# Editing a nanobody against a bacterial DUF86 protein

Our target was a bacterial DUF86 domain-containing protein. The site was a largely helical surface, with a nonpolar patch bordered by glutamates and arginines.

The target sequence: MSKDLLYLTSIGEALERITLYTMEGRAAFLASTLLQDGVIRNLIVIGEAVKNLSADLRESETTTPWKSIAGMRDVLIHDYLRVNLEQVWETVARDLPPLGLTVRSLIERQRND

The starting nanobody: QVQLVESGGGLVQPGGSLRLSCAASGFTFSKSIMTWVRQAPGKGPEWIAVIASSGRTRRTDSTKGRFTISRDNAKNTLYLQMTSLKPEDTALYYCAKLEFGGGGDGIAYRGPGTQVTVSS

Predicted complex (target, then binder):
């Protein structure tokens, strides 16, 4: 398994966990520290994995904000007392769906090569 | 192209059981997140349960203990086992393929549904 495929697979698994944790919607997420912690942990995993993707792979997907995704990890780790749960929710609702499509496509390309 | 076709609905008495099936084609079923949704007349859609590619599940609290989602990747088929059916479970039940994220609103494709009617 290539290094990129390993990290892409990790992102995909984290995206699936976030999807399951957020199925009950925004209100349930904001009311549950367990769901919040689960989502935030997996966002950190995604950011870490993105930091380790090859430059060639990231350059092949110019519409994906790789730098912003990687930077998200640093904010969640270093500034956790100021974590805005509303902003976390917006990330899940708006930014993860296109990332998921891109990651799925890249995984299939890597496996078929 | 993506196709989802539900079956197994029908008329059933309160307390009865049904197993719904959803036959999938046109995509890699084993790597997809799948869900069951129901819609009663005059109401908005209500998600019932979701199953990840790993087989891990979550379900709505309103049906906890009565409805179980499962998948058979060898047959490209999604299931919903319903037990202890009540009149309020009367609805059109459809399966759907989800995209990642979206806060539960990420239905990419859905089937036409199968009617479940619970009446004495």
């Amino acid at each position: 398994m290539s290094k990129d495929l390993l990290y892409l697979t990790s992102i995909g698994e984290a995206l699936e966990r976030i999807t399951l944790y957020t199925m009950e919607g925004r209100a349930a997420f904001l009311a549950s520290t367990l769901l919040q912690d689960g989502v935030i942990r997996n966002l950190i995993v995604i950011g870490e994995a993105v930091k380790n993707l090859s430059a060639d792979l990231r350059e092949s997907e110019t519409t994906t904000p790789w730098k912003s995704i990687a930077g998200m990890r640093d904010v969640l780790i270093h500034d956790y007392l100021r974590v805005n749960l509303e902003q976390v929710w917006e990330t899940v609702a708006r930014d993860l769906p296109p990332l998921g499509l891109t990651v799925r496509s890249l995984i299939e390309r890597q496996r078929n090569d | 192209q993506v196709q989802l076709v539900e079956s197994g609905g029908g008329l059933v008495q309160p307390g009865g059981s049904l197993r719904l099936s959803c036959a999938a084609s046109g995509f890699t079923f084993s790597k997809s997140i799948m869900t069951w949704v129901r819609q009663a007349p005059g109401k908005g859609p209500e998600w019932i349960a979701v199953i990840a590619s790993s087989g891990r599940t979550r379900r709505t609290d309103s049906t906890k203990g009565r409805f179980t989602i499962s998948r058979d990747n060898a047959k490209n088929t999604l299931y919903l086992q319903m037990t202890s059916l009540k009149p309020e479970d009367t609805a059109l039940y459809y399966c759907a393929k989800l995209e990642f994220g979206g806060g539960g609103d990420g239905i990419a494709y859905r089937g036409p549904g199968t009617q479940v009617t619970v009446s004495s």

Every structure and binding outcome here was predicted by computation, and none was measured. Numbering is sequential along each chain, with no antibody scheme. Each round edited the parent sequence, the best nanobody so far, and only edits that improved on it were kept.

## Round 1: p.Arg56Phe

We began in CDR2, where Arg56 rested against target Leu20. With phenylalanine, predicted binding was essentially unchanged. The ring lay against target Arg17 instead, and binder Leu98 lost contact with target Met23, so gains and losses may have cancelled.

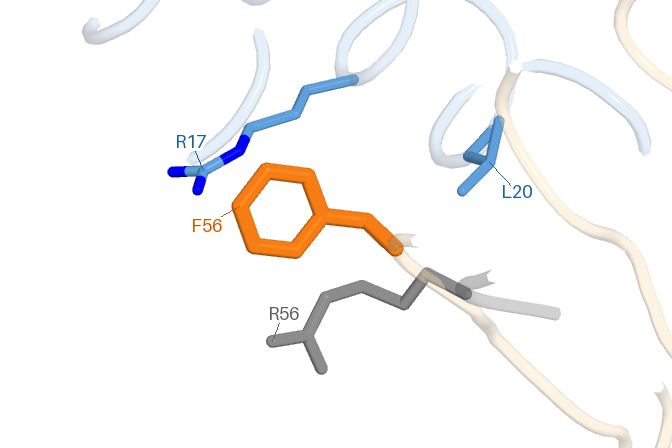
The p.Arg56Phe edit near target Arg17 and Leu20, with the old side chain gray, the new one orange and target residues blue. These views use one predicted model apiece and draw its polar contacts as dashes; some don't hold up in repeat predictions, and the text doesn't count them.

## Round 2: p.Lys31Asp

In CDR1, Lys31 made a backbone hydrogen bond to target Arg104 and sat near target Arg111. Aspartate improved predicted binding and entered the parent sequence. It packed against Arg104 and formed a salt bridge with it, suggesting that this basic corner preferred an acid to another positive charge.

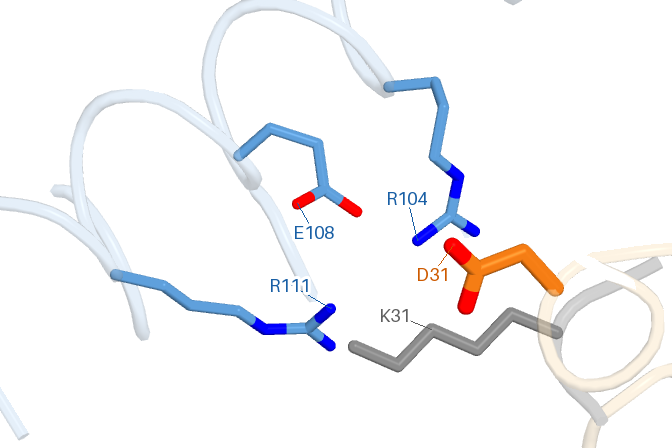
The p.Lys31Asp edit with target Arg104, Glu108 and Arg111.

## Round 3: p.Phe100Glu

Phe100, in CDR3, lay against target Leu15, Glu16 and Gly100. The modelled interaction got weaker with glutamate. It formed a salt bridge with target Arg104 but sat near Glu16, and binder Asp31 stopped packing against Arg104. Repulsion and lost nonpolar contact probably outweighed the new bridge.

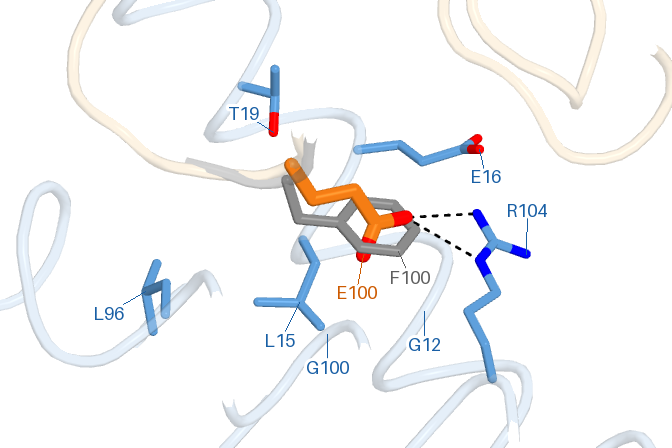
The p.Phe100Glu edit with target Leu15, Glu16, Gly100 and Arg104.

## Round 4: p.Glu99Tyr + p.Gly101Val

Also in CDR3, Glu99 grazed target Thr19 and Leu101, while the Gly101 backbone hydrogen-bonded to Thr19. The double variant was far less likely to bind, by the model, and had no reliable placement. Valine may have crowded the loop's close approach, but the two edits could not be separated.

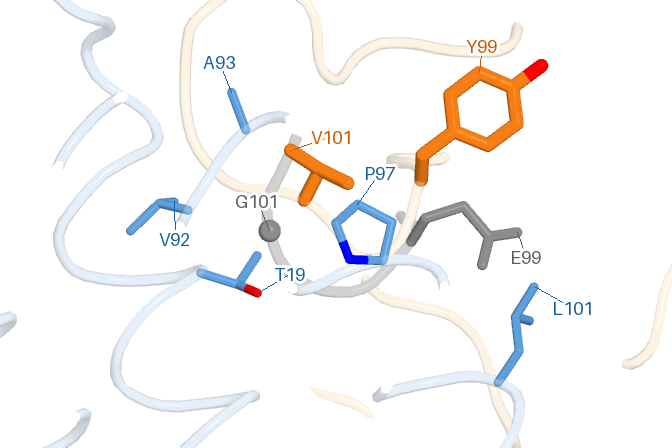
The p.Glu99Tyr + p.Gly101Val edits with target Thr19, Val92 and Leu101.

## Round 5: p.Ser54Asp

Ser54, in CDR2, only brushed target Glu16. Aspartate left predicted binding about the same, so serine stayed. The two acids ended up close together, but this peripheral position apparently tolerated that.

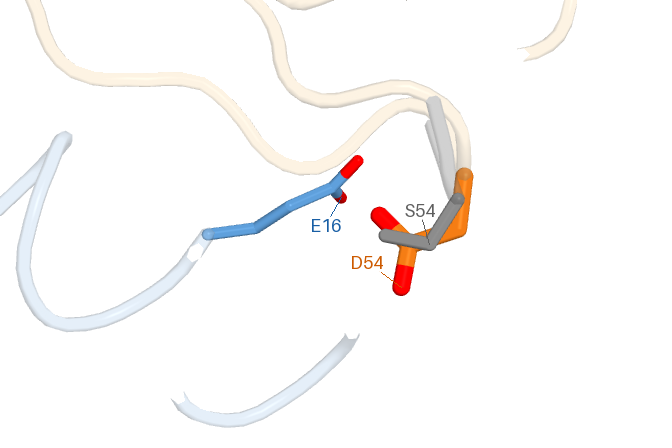
The p.Ser54Asp edit beside target Glu16.

## Round 6: p.Arg58Tyr

Further along CDR2, Arg58 hydrogen-bonded to the backbone of target Leu20 and formed a salt bridge with target Glu24. Tyrosine was predicted to weaken binding sharply, and no convincing complex emerged. A neutral ring cannot replace that charge pair, which pointed to arginine as an anchor.

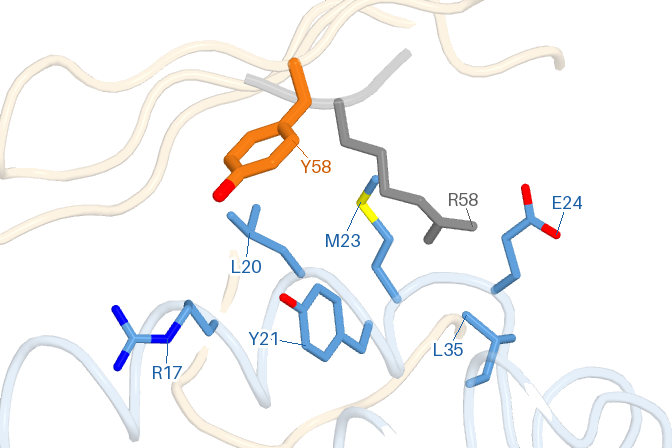
The p.Arg58Tyr edit with target Leu20, Tyr21 and Glu24.

## Round 7: p.Phe100His

Here histidine replaced the binder ring that covered target Leu15, Glu16 and Gly100. The edit was computed to be roughly neutral and was not kept. His100 packed against target Glu16 and Arg104 and hydrogen-bonded to both, while binder Asp31 lost its packing and salt bridge with Arg104. The new bonds perhaps just repaid the losses.

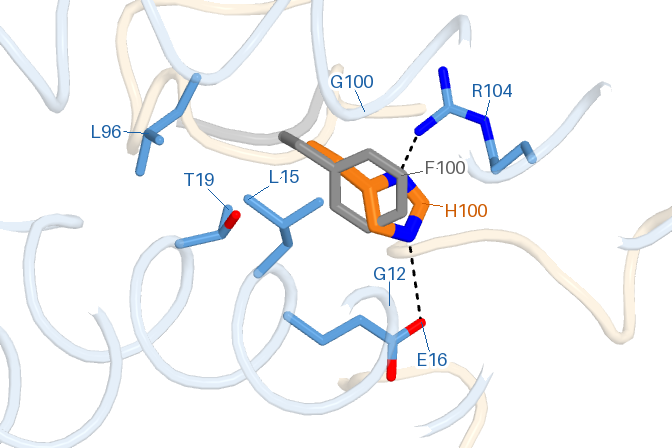
The p.Phe100His edit with target Leu15, Glu16, Gly100 and Arg104.

## Round 8: p.Ile33Tyr

Ile33, in CDR1, nestled against target Glu16 and Thr19. Predicted binding was greatly reduced with tyrosine. The nanobody could not be placed with confidence, plausibly because the ring was too large for the space against the helix.

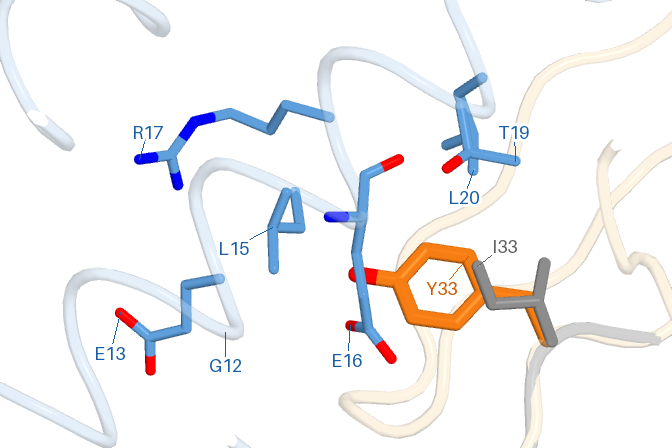
The p.Ile33Tyr variant laid onto the earlier design's pose, near target Glu16, Thr19 and Leu20.

## Round 9: p.Ser53Thr + p.Arg58Tyr

Binder Ser53 hydrogen-bonded to target Glu16 through both backbone and side chain, while Arg58 held target Leu20 and Glu24. The pair of edits was computed to be strongly unfavorable, leaving no dependable structure. Tyrosine at 58 had done the same alone, so we learned little about threonine.

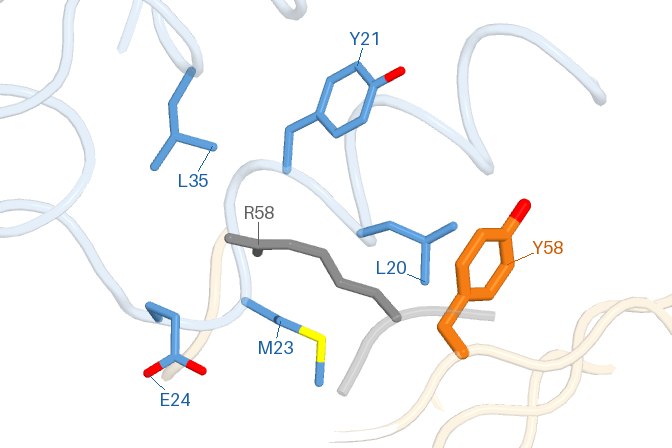
The p.Arg58Tyr edit of this pair, with target Leu20, Met23 and Glu24.

## Round 10: p.Phe100Leu

The parent sequence still had Phe100 against target Leu15, Glu16 and Gly100. With leucine the modelled interaction got stronger, and the edit was carried forward. Leu100 kept the same partners, although binder Asp31 lost its packing and salt bridge with target Arg104. The contacts did not explain the gain; a smaller nonpolar side chain may simply have fitted better.

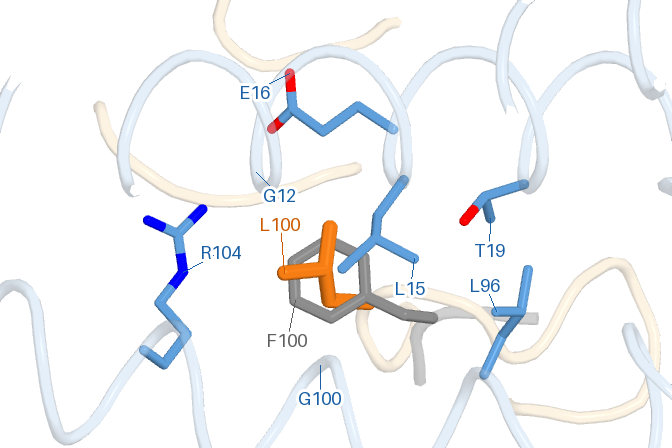
The p.Phe100Leu edit with target Leu15, Glu16 and Gly100.

## Round 11: p.Arg56Phe

This edit returned with Leu100 in place and binder Arg56 still touching target Leu20. This time predicted binding was reduced. Phenylalanine also touched Leu20, so the contacts offered no clear reason. In neither background did the ring improve on arginine.

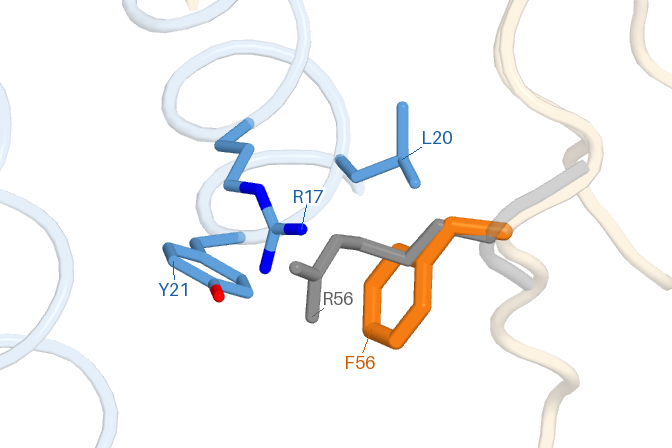
The p.Arg56Phe edit with target Arg17, Leu20 and Tyr21.

## Round 12: p.Ser53Ile + p.Gly101His

Both binder residues made hydrogen bonds, Ser53 to target Glu16 and the Gly101 backbone to target Thr19. Replacing them made the modelled interaction far weaker, with no trustworthy arrangement to inspect. Isoleucine removed a hydroxyl and histidine added bulk, and either could have been responsible.

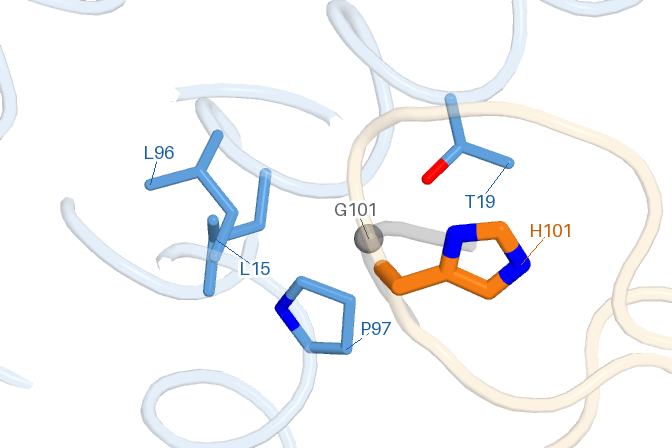
The p.Gly101His edit with target Leu15, Thr19, Leu96 and Pro97.

## Round 13: p.Ile33Leu + p.Ser53Arg

Binder Ile33 leaned on target Glu16 and Thr19, and Ser53 hydrogen-bonded to that same glutamate. By the model, this variant was less likely to bind. Leu33 added contact with target Leu20, and Arg53 formed a salt bridge with Glu16. However, binder Leu100 lost target Gly100, and binder Lys97 came near the like-charged target Arg104. Accommodating the pair may have disturbed CDR3.

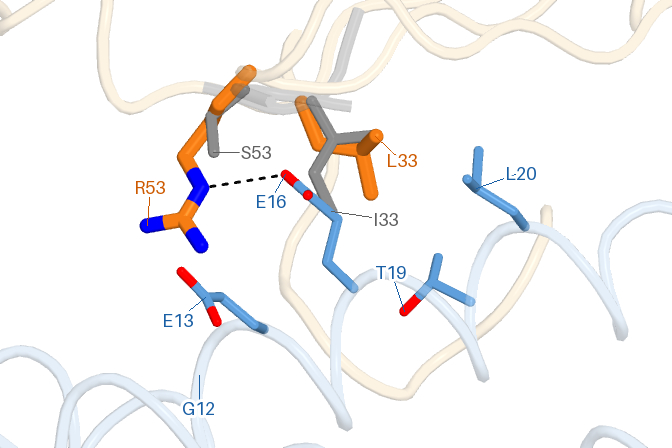
The p.Ile33Leu + p.Ser53Arg edits with target Glu16, Thr19 and Leu20.

## Round 14: p.Thr57Ser

Thr57, in CDR2, had no lasting contact with the target. Predicted binding was effectively unchanged by serine, and threonine remained. Serine found no steady partner either, which probably explained the indifference.

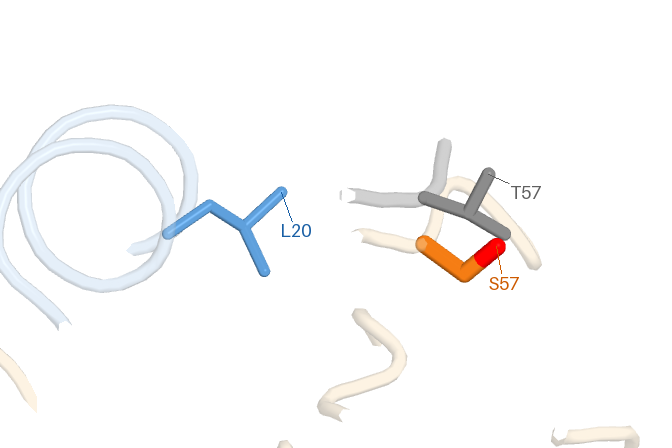
The p.Thr57Ser edit with target Leu20.

## Round 15: p.Ile33Leu + p.Gly101Leu

These binder positions shared target Thr19: Ile33 packed against it and Glu16, and Gly101 offered it a backbone hydrogen bond. Together the leucines were predicted to weaken binding severely, and no credible complex formed. Every pair that replaced Gly101 had now fared this way, suggesting little room there, although that position was never edited alone.

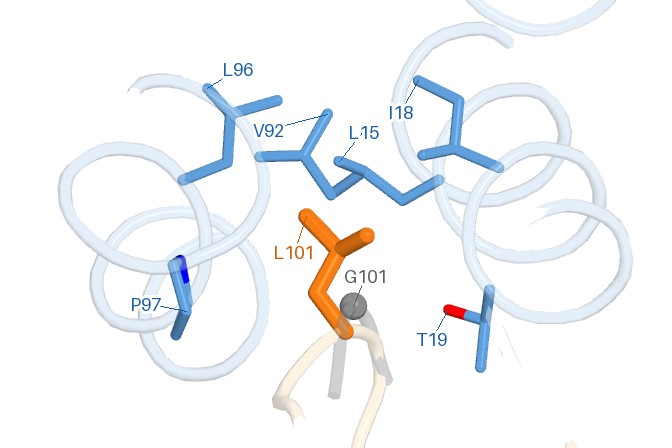
The p.Gly101Leu edit with target Thr19, Val92 and Leu96.

## Round 16: p.Ile33Leu + p.Ser54Asp

Again binder Ile33 started against target Glu16 and Thr19, with Ser54 just reaching Glu16. This combination was computed to be favorable and became the parent sequence. Leu33 packed only against Thr19, and Asp54 stayed at the fringe of Glu16. Binder Gly102 gained a backbone-to-backbone hydrogen bond with target Val92, while binder Ala52 left target Leu20. A small resettling of the interface may have helped. Aspartate alone had been neutral in an earlier background and leucine was never tried alone, so neither could take sole credit.

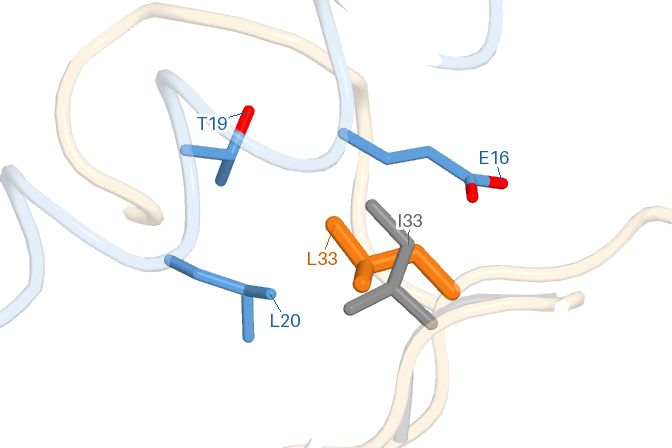
The p.Ile33Leu edit with target Glu16, Thr19 and Leu20.

## Round 17: p.Leu33Asp + p.Leu98Pro

Binder Leu33 sat against target Thr19, and Leu98 against target Met23. Predicted binding was much reduced, and the variant had no well-defined position on the target. Aspartate may have been repelled by target Glu16, while proline may have distorted CDR3.

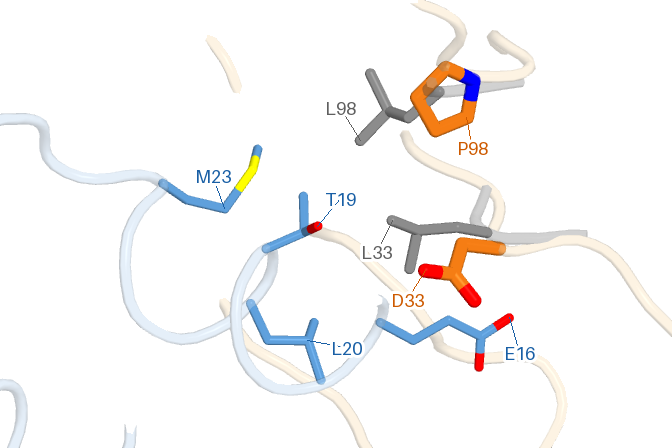
The p.Leu33Asp + p.Leu98Pro variant laid onto the earlier design's pose, with target Glu16, Thr19 and Met23.

## The design with p.Lys31Asp + p.Ile33Leu + p.Ser54Asp + p.Phe100Leu

The best design overall came from round 16. By the model it was far more likely to bind than the start, although confidence in its interface was only moderate.

Its sequence: QVQLVESGGGLVQPGGSLRLSCAASGFTFSDSLMTWVRQAPGKGPEWIAVIASDGRTRRTDSTKGRFTISRDNAKNTLYLQMTSLKPEDTALYYCAKLELGGGGDGIAYRGPGTQVTVSS

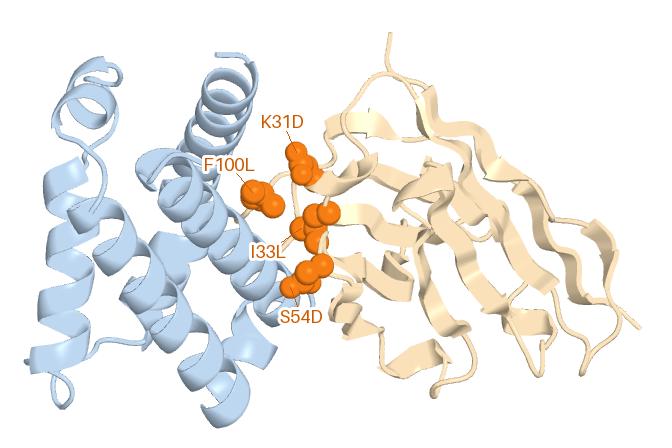
The whole final complex, with the target pale blue, the binder pale orange and side chains that differ from the start as orange spheres.

So what did this target want? At the center, the predictions favored moderately sized nonpolar side chains: binder Leu33 against target Thr19, and binder Leu100 against target Leu15, Glu16, Gly100 and Arg104. Binder Trp47, Val50 and Leu98 covered target Met23, although none was tested individually.

Around that center, they favored polar partners. Binder Arg58 paired with target Glu24, Ser53 hydrogen-bonded to target Glu16, and Asp31 faced the basic corner, ending with a salt bridge to target Arg111. Binder Gly101 and Gly102 brought their backbones to target Thr19 and Val92, while positions 54 and 57 tolerated the small changes tried.

The predictions argued against tyrosine at binder position 33 or 58 and glutamate at 100, and gave no reason to put phenylalanine at 56. More tentatively, since the evidence came from paired edits, they favored keeping 53 small, 33 and 98 as leucine-like residues, and 101 as glycine.